# Mutating a nanobody against ferredoxin-thioredoxin reductase

The target was the catalytic chain of ferredoxin-thioredoxin reductase from green plants (Viridiplantae).

Target sequence: MRKFSEQYARKSGTYFCVDKGVTSVVIKGLADHKDSLGAPLCPCRHYDDKSAEAGQGFWNCPCVPMRERKECHCMLFLTPENDFAGRDQTITLDEIRETTANM

Starting nanobody, numbered sequentially along the chain: EVQLVESGGGLVQPGGSLRLSCAASGFYFRLFDMSWVRQAPGKGLEWVATIKYVGGITDYVDSVKGRFTISRDNAKKSLYLQMNSLRAEDTAVYYCAKIDEYGGRRFSRGQGTLVTVSS

Folding the sequences together gives this model.
Amino acid sequence: MRKFSEQYARKSGTYFCVDKGVTSVVIKGLADHKDSLGAPLCPCRHYDDKSAEAGQGFWNCPCVPMRERKECHCMLFLTPENDFAGRDQTITLDEIRETTANM
Amino acid sequence: EVQLVESGGGLVQPGGSLRLSCAASGFYFRLFDMSWVRQAPGKGLEWVATIKYVGGITDYVDSVKGRFTISRDNAKKSLYLQMNSLRAEDTAVYYCAKIDEYGGRRFSRGQGTLVTVSS
Repeated sequence: MRKFSEQYARKSGTYFCVDKGVTSVVIKGLADHKDSLGAPLCPCRHYDDKSAEAGQGFWNCPCVPMRERKECHCMLFLTPENDFAGRDQTITLDEIRETTANM
Repeated sequence: EVQLVESGGGLVQPGGSLRLSCAASGFYFRLFDMSWVRQAPGKGLEWVATIKYVGGITDYVDSVKGRFTISRDNAKKSLYLQMNSLRAEDTAVYYCAKIDEYGGRRFSRGQGTLVTVSS
């Protein structure tokens, strides 16, 4: 999910959060859901039935709100106007490992 | 499964202090806004405070501003409410709430912890 997120940020003209702890946990959550559900279901939402939502695809990253309106509720893909948008479209494996080690 | 376990409630005199805690599991705590809500005897739920997951942003109901402080520890997956200058009207069951939808329209809560403020 890391390389996908970097590529999509570049394509969509969006930036990762100033707080890379958020970015790292989101990327890990997407990877976990891809492994367990077969799809990168958004980790930042409550679902009554995760398998059903992953099958429908509306909240699979990049979710419909993000593709249509650049609206990412996870703060993974932020427009430059967003107060929490950082300056980076990249994140390293070491940064992810450091911030998710206690998960 | 989402689990939220509140603790720290008890009996306290007016003007006293309590610190409530909430232990969270079963979701990515780091990615959710969290709130405290309360229910006084015979009344509906009242929102007390919210802390957002980004930026350290907090908000409070007017009746507790300056007296209560919401905080979180993302590493411990814990939410806190420091309650100072307690009044009789603060008597309620206090619930830790996970905000389930953007905008706060749905939430999950624990079993609650009772706070009684009485002479």

Every structure and outcome described here was predicted by computation, and none was measured.

## CDR1 and the target's helix and loops

The first design changed the binder's Arg30 to Gly and Leu31 to His, both in CDR1, and ranked far worse than the start. Arg30 had formed a salt bridge with the target's Asp19 and leaned on Val25. Leu31 had nestled between the target's helical Val25 and Val26 and its loop residues Pro43 and Cys44. The variant could not be placed reliably, but losing a charge pair while making a hydrophobic contact more polar could explain the result.

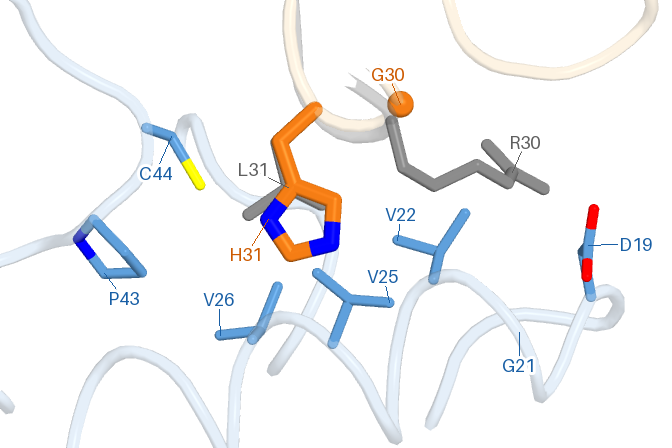
Arg30 to Gly and Leu31 to His, laid onto the earlier design's pose, with old side chains gray, new ones orange and target residues, including Asp19, Val25, Val26, Pro43 and Cys44, blue. Here and below, any dashes link polar atoms that lie close in one sampled model; a bond that most other predictions lack is treated as absent in the text.

With Arg30 to Trp in CDR1 and Tyr102 to Pro in CDR3, predicted binding was far weaker than for the start. Tryptophan cannot replace the salt bridge to the target's Asp19, and proline restricts the backbone while removing the ring that had rested against the target's His73. The modelled complex was uncertain, and either mutation could have been responsible.

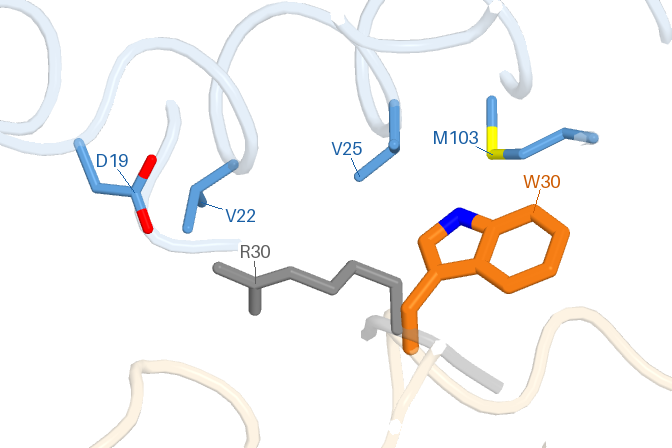
Arg30 to Trp, with the target's Asp19, Val22, Val25 and Met103.

Changing Arg30 to Glu and Phe32 to Trp was predicted to be highly damaging. Glutamate would bring a negative charge toward the target's Asp19, plausibly turning attraction into repulsion. Tryptophan would need more room where the binder's Phe32 had met the target's Cys44 and Arg45. Without a dependable model of the variant, both explanations remained inferences.

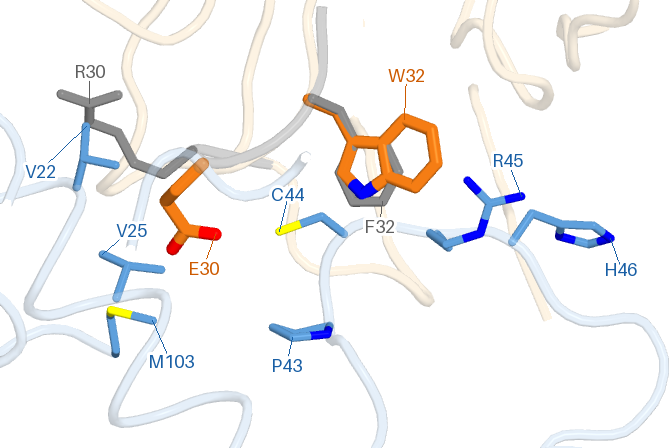
Arg30 to Glu and Phe32 to Trp, near the target's Val22, Val25 and Pro43 through His46.

A design combining Leu31 to Phe with Asp100 to Glu, in CDR3, ranked far worse than the start. Both mutations kept the general chemistry but enlarged the side chain, one beside the target's Val25, Val26, Pro43 and Cys44, the other beside its His46. Crowding was a possible cause, although the new contacts could not be established.

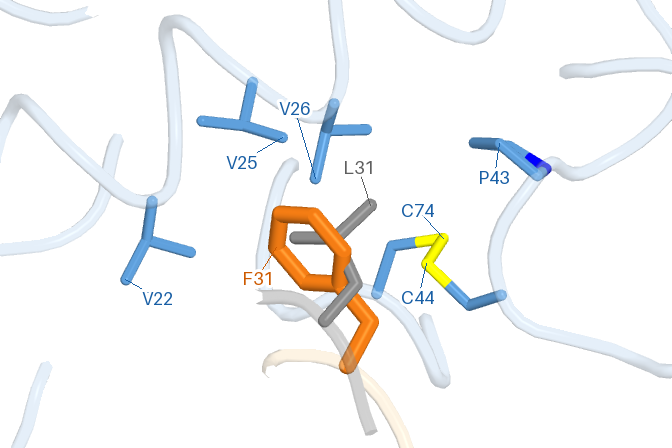
Leu31 to Phe, among the target's Val22, Val25, Val26, Pro43, Cys44 and Cys74.

On its own, Phe32 to Trp was expected to hurt binding. The phenyl ring had lain against the target's Cys44 and Arg45, whereas the tryptophan variant found no convincing position on the target. This suggested that aromatic character was not enough beside this loop, and that ring size or shape mattered too.

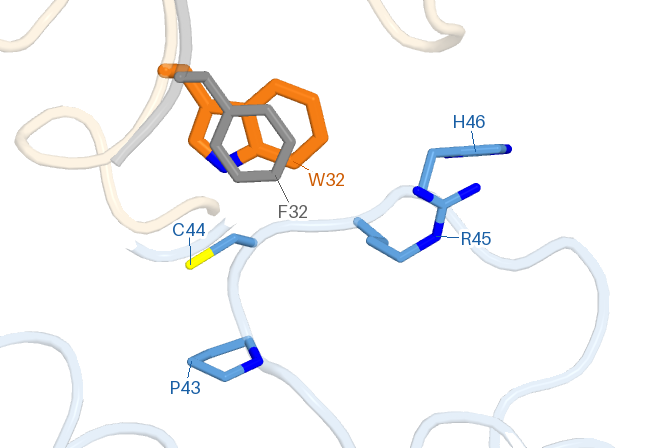
Phe32 to Trp, beside the target's Pro43, Cys44, Arg45 and His46.

## CDR2 and CDR1 around the target's Phe84, His73 and Cys44

Pairing Arg30 to Lys in CDR1 with Ile57 to Leu in CDR2 gave a design predicted to bind more weakly, so the start remained the best design so far. Lysine keeps the charge that attracted the target's Asp19, but lacks arginine's reach and forked hydrogen-bonding tip. Leucine branches differently from the isoleucine that had touched the target's Phe84. The model was too uncertain to show which difference mattered.

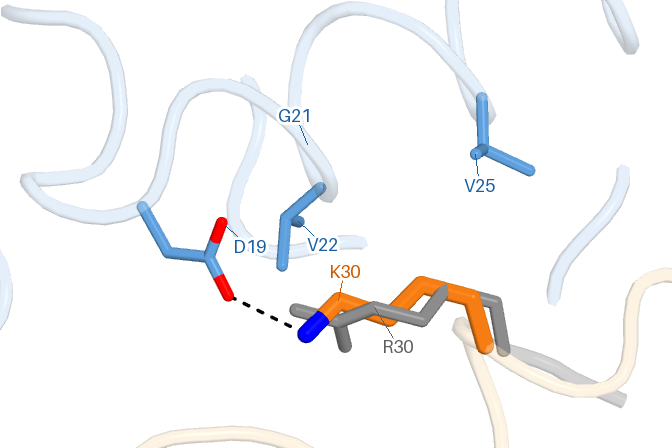
Arg30 to Lys, with the target's Asp19, Gly21, Val22 and Val25.

Gly55 to Leu in CDR2, together with Gly103 to Ser in CDR3, was predicted to be advantageous. Gly55 had only grazed the target's Phe84, while leucine reached both Phe84 and Val18, plausibly burying more hydrophobic surface. Position 103 made no lasting target contact in either form, but the binder's nearby Asp100 gained a backbone-to-backbone hydrogen bond with the target's His46. Neither mutation could be credited alone, and both were carried forward in the new best design so far.

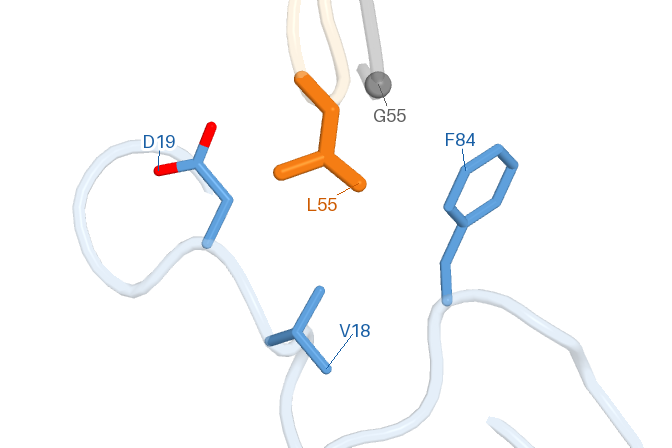
Gly55 to Leu, beside the target's Val18, Asp19 and Phe84.

The next design changed Phe32 to Glu and Val54 to Tyr, and ranked far worse than the best design so far. Phe32 had covered the target's Cys44 and Arg45, and Val54, in CDR2, had fitted against the target's Met75 and Phe84. No trustworthy arrangement emerged. Glutamate may have been a poor substitute for the ring despite the nearby positive charge, or tyrosine may have been too bulky.

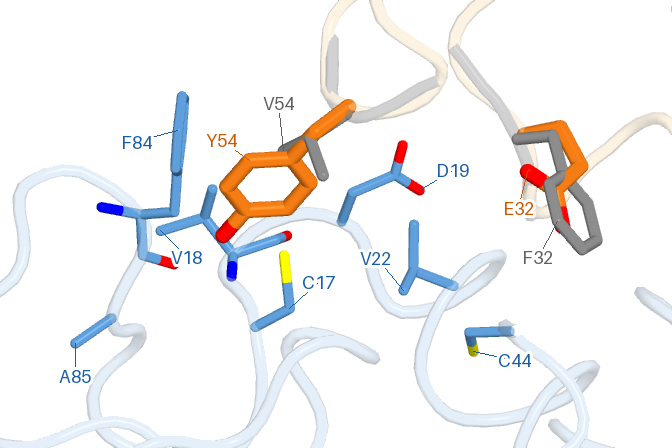
Phe32 to Glu and Val54 to Tyr, laid onto the earlier design's pose, with target residues including Cys17, Val18, Val22, Cys44 and Phe84.

Tyr53 to Ile, in CDR2, was predicted to be tolerated, ranking about level with the best design so far. Tyrosine had touched the target's Val22 and Met75 and hydrogen-bonded to the backbone of His73 and Cys74; isoleucine kept only the Val22 contact. The binder's Val54 gained contact with the target's Cys17, while Leu55 lost the target's Phe84. The tyrosine's hydrogen bonds therefore seemed dispensable, but the mutation was not kept.

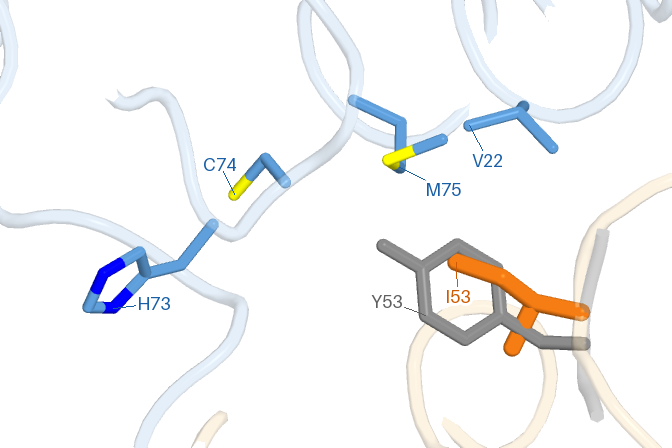
Tyr53 to Ile, with the target's Val22, His73, Cys74 and Met75.

Predicted binding was weaker when Asp100 to Glu was made alone. Both residues lay against the target's His46, but the backbone-to-backbone hydrogen bond with it disappeared in the variant. The extra methylene group may have shifted the CDR3 main chain, as even a conservative substitution can.

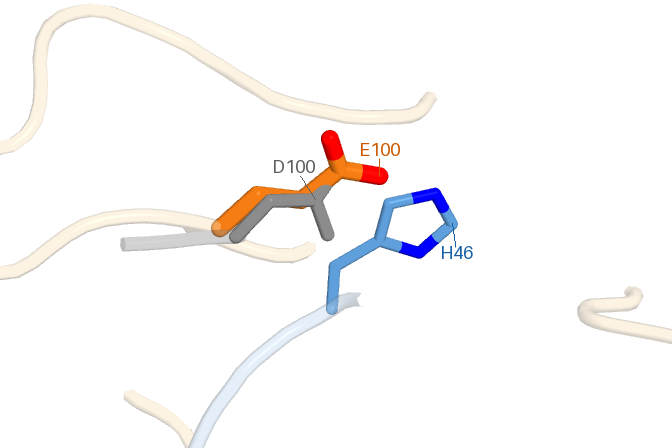
Asp100 to Glu, beside the target's His46.

With Tyr53 to Arg, the nanobody was predicted to bind more tightly, and it became the best design so far. Arginine kept a hydrogen bond to the backbone of the target's His73, though not the tyrosine's other contacts in this comparison. Elsewhere, the binder's Leu31 reached the target's Val22, and Val54 reached the target's Cys17. A flexible hydrogen-bond donor suits exposed loop backbone, and may have let these other residues settle closer.

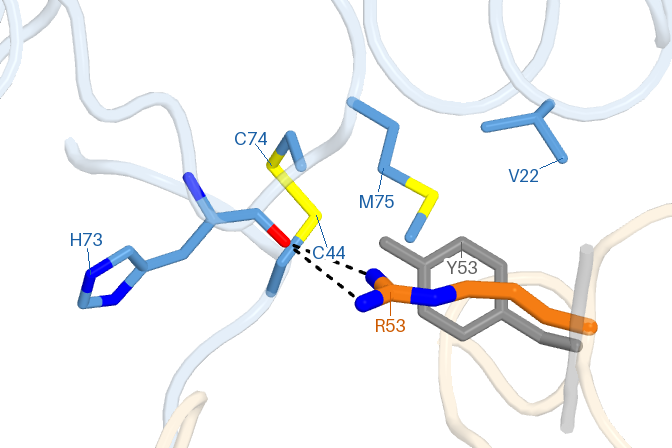
Tyr53 to Arg, with the target's Val22, Cys44, His73, Cys74 and Met75.

## CDR1 along the target's helix

Tyr28 to Gly, in CDR1, was predicted to be severely damaging. The tyrosine had rested on the target's Gly29, Pro43 and Met103 and hydrogen-bonded to its Asp32. Glycine made no persistent contact, and the binder's Leu31 also lost touch with the target's Val22. A glycine in a helix, like the target's Gly29, leaves space for a flat ring, which probably helped tyrosine fit here.

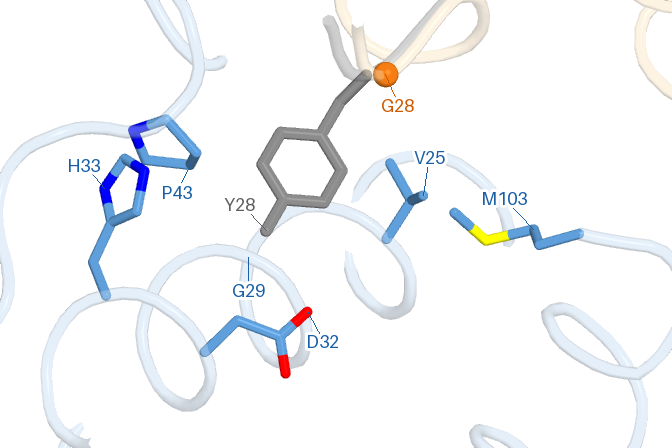
Tyr28 to Gly, with the target's Val25, Gly29, Asp32, His33, Pro43 and Met103.

Combining Tyr28 to Asn with Leu31 to Tyr gave a design that ranked far worse than the best design so far. Its placement was unreliable, leaving only the old contacts as clues. Asparagine could hardly cover the target's Gly29, Pro43 and Met103 as a ring had. Tyrosine at binder position 31 would bring bulk and a hydroxyl among the target's Val22, Val25 and Val26.

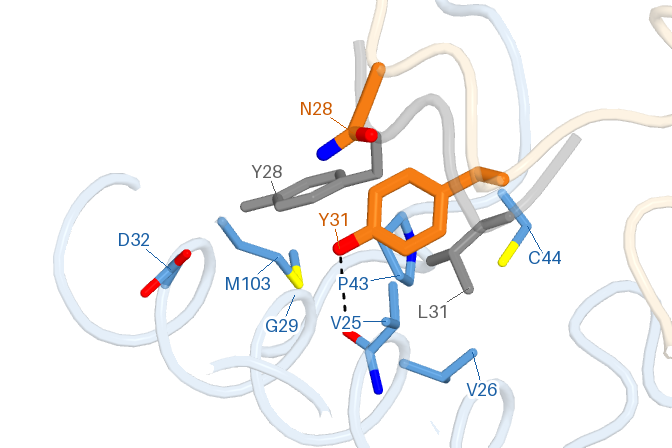
Tyr28 to Asn and Leu31 to Tyr, near target residues including Val25, Val26, Gly29, Asp32 and Pro43.

Together, Leu31 to Val and Phe32 to Leu were expected to hurt. Valine still touched the target's Val25, Val26 and Cys44 but no longer reached Val22 or Pro43, and the new leucine kept Cys44 but lost Arg45. The salt bridge between the binder's Arg106 and the target's Asp48 also disappeared. Although still hydrophobic, the smaller side chains apparently filled the site less well.

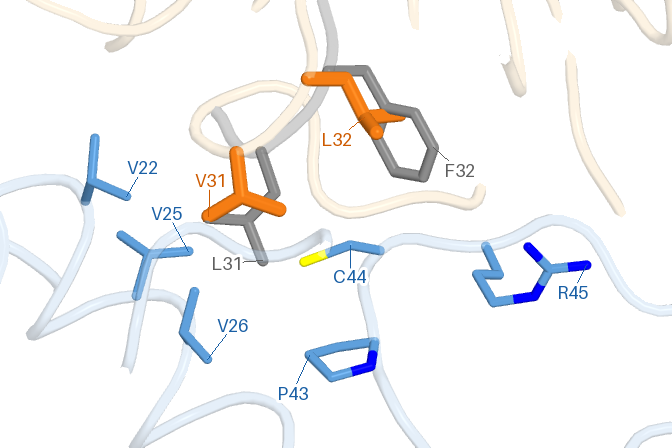
Leu31 to Val and Phe32 to Leu, with the target's Val22, Val25, Val26, Pro43, Cys44 and Arg45.

After Arg30 to Met and Phe32 to Leu, predicted binding was much weaker. Methionine lay along the target's Gly21, Val22 and Val25 but could not pair with Asp19, and leucine only brushed Cys44. In CDR3, Asp100 traded its packing against the target's His46 for a salt bridge with Arg45, and Tyr102 met the target's Trp59. These gains evidently did not offset the losses.

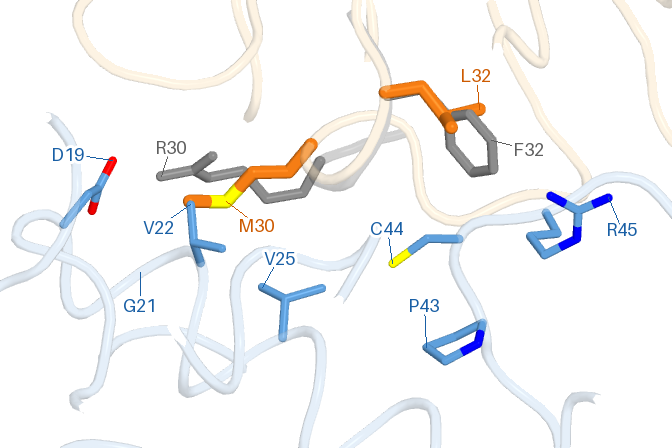
Arg30 to Met and Phe32 to Leu, with target residues including Asp19, Val22, Val25, Cys44 and Arg45.

## CDR3 and CDR1 around the target's His46, Asp48 and Asp19

The design with Arg30 to Leu in CDR1 and Arg106 to Gln in CDR3 ranked far worse than the best design so far. It lacked the arginines' respective salt bridges to the target's Asp19 and Asp48. Leucine touched the target's Val22 and Val25, while glutamine found no stable partner. The binder's Tyr102 gained the target's Trp59, but Leu31 lost the target's Val22. Hydrophobic contact seemed a poor exchange for charge pairing, though the two mutations' effects could not be separated.

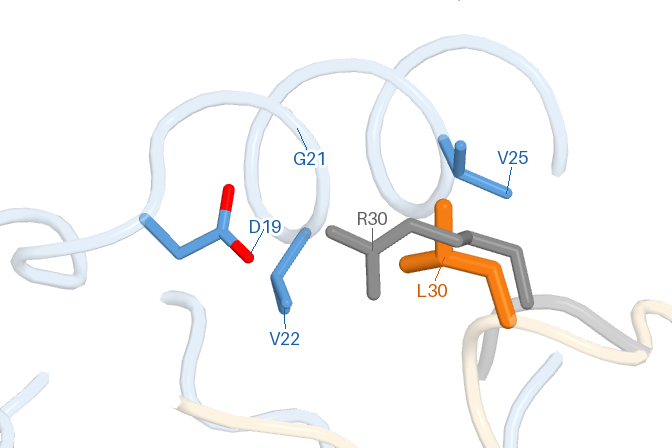
Arg30 to Leu, with the target's Asp19, Gly21, Val22 and Val25.

The design with Lys98 to Ser and Arg106 to Gln, both in CDR3, ranked better and became the best design so far. Lysine had scarcely met the target's His46, whereas serine hydrogen-bonded to it, and the binder's framework Val2 and CDR1 residues Phe27 and Phe32 closed around that histidine. The salt bridge to the target's Asp48 was lost, as was packing by the binder's Arg30 on Gly21 and Asp100 on His46. The short serine may have made room for His46, outweighing these losses, but it was not tested alone.

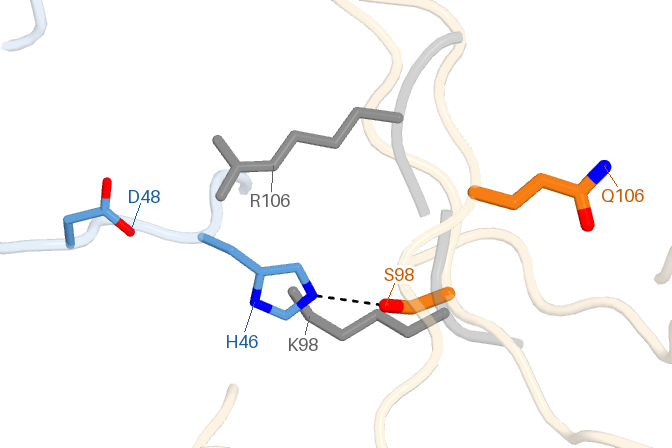
Lys98 to Ser and Arg106 to Gln, with the target's His46 and Asp48.

Changing Ser98 to Lys and Ser103 to Gly restored two starting residues, and the result was predicted to bind more weakly than the best design so far. The target's His46 lost its hydrogen bond with position 98 and its contacts with the binder's Val2, Phe27 and Phe32. Position 103 again had no lasting contact. This pointed toward residue 98, although an effect of glycine on loop flexibility could not be excluded.

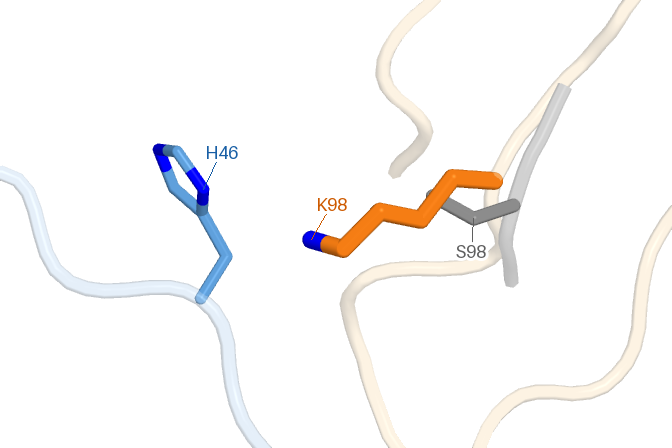
Ser98 to Lys, beside the target's His46.

## The whole interface

The best design overall carried Tyr53 to Arg, Gly55 to Leu, Lys98 to Ser, Gly103 to Ser and Arg106 to Gln. It ranked far better than the start, and its interface was predicted with confidence.

Final sequence: EVQLVESGGGLVQPGGSLRLSCAASGFYFRLFDMSWVRQAPGKGLEWVATIKRVLGITDYVDSVKGRFTISRDNAKKSLYLQMNSLRAEDTAVYYCASIDEYSGRQFSRGQGTLVTVSS

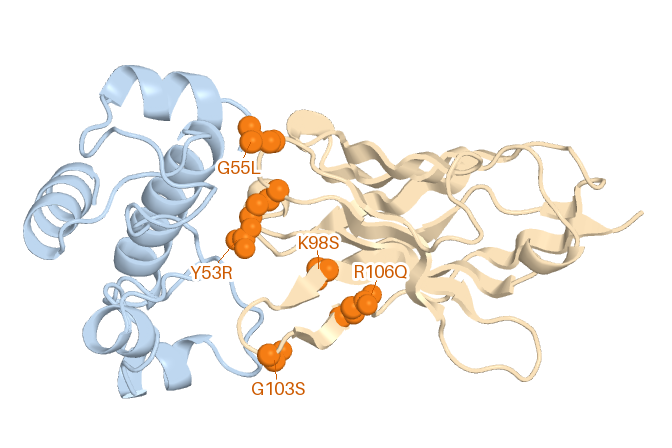
The whole final complex, with the target pale blue, the binder pale orange and side chains that differ from the start as orange spheres.

The predictions favored an unchanged CDR1. The binder's Tyr28 supplied a ring over the target's Gly29 and a hydrogen bond to Asp32, and Arg30 supplied a positive charge for the target's Asp19. Leu31 offered a medium-sized hydrophobic side chain between the target's helical valines and its Pro43 and Cys44, while Phe32 laid a phenyl ring along the target's Cys44 to His46. Positions 30 and 31 were only mutated alongside other changes, so their evidence was less direct.

In CDR2, the predictions preferred arginine at position 53, which in the final model bonded to the backbone of the target's His73 and touched Met75. Hydrophobic Val54 and Ile57 covered the target's Phe84; Leu55 was retained, but its contacts were less consistent. In CDR3, a small polar residue at position 98 appeared to suit the target's His46, which ended up surrounded by the binder's Val2, Phe27, Phe32 and Phe107. Aspartate was preferred to glutamate at position 100 and finally paired with the target's Arg45, whereas the salt bridge to Asp48 was expendable.

The predictions argued against removing the binder's Tyr28 ring, replacing Arg30, enlarging or shrinking Leu31 or Phe32, and placing a long lysine at position 98 beside the target's His46.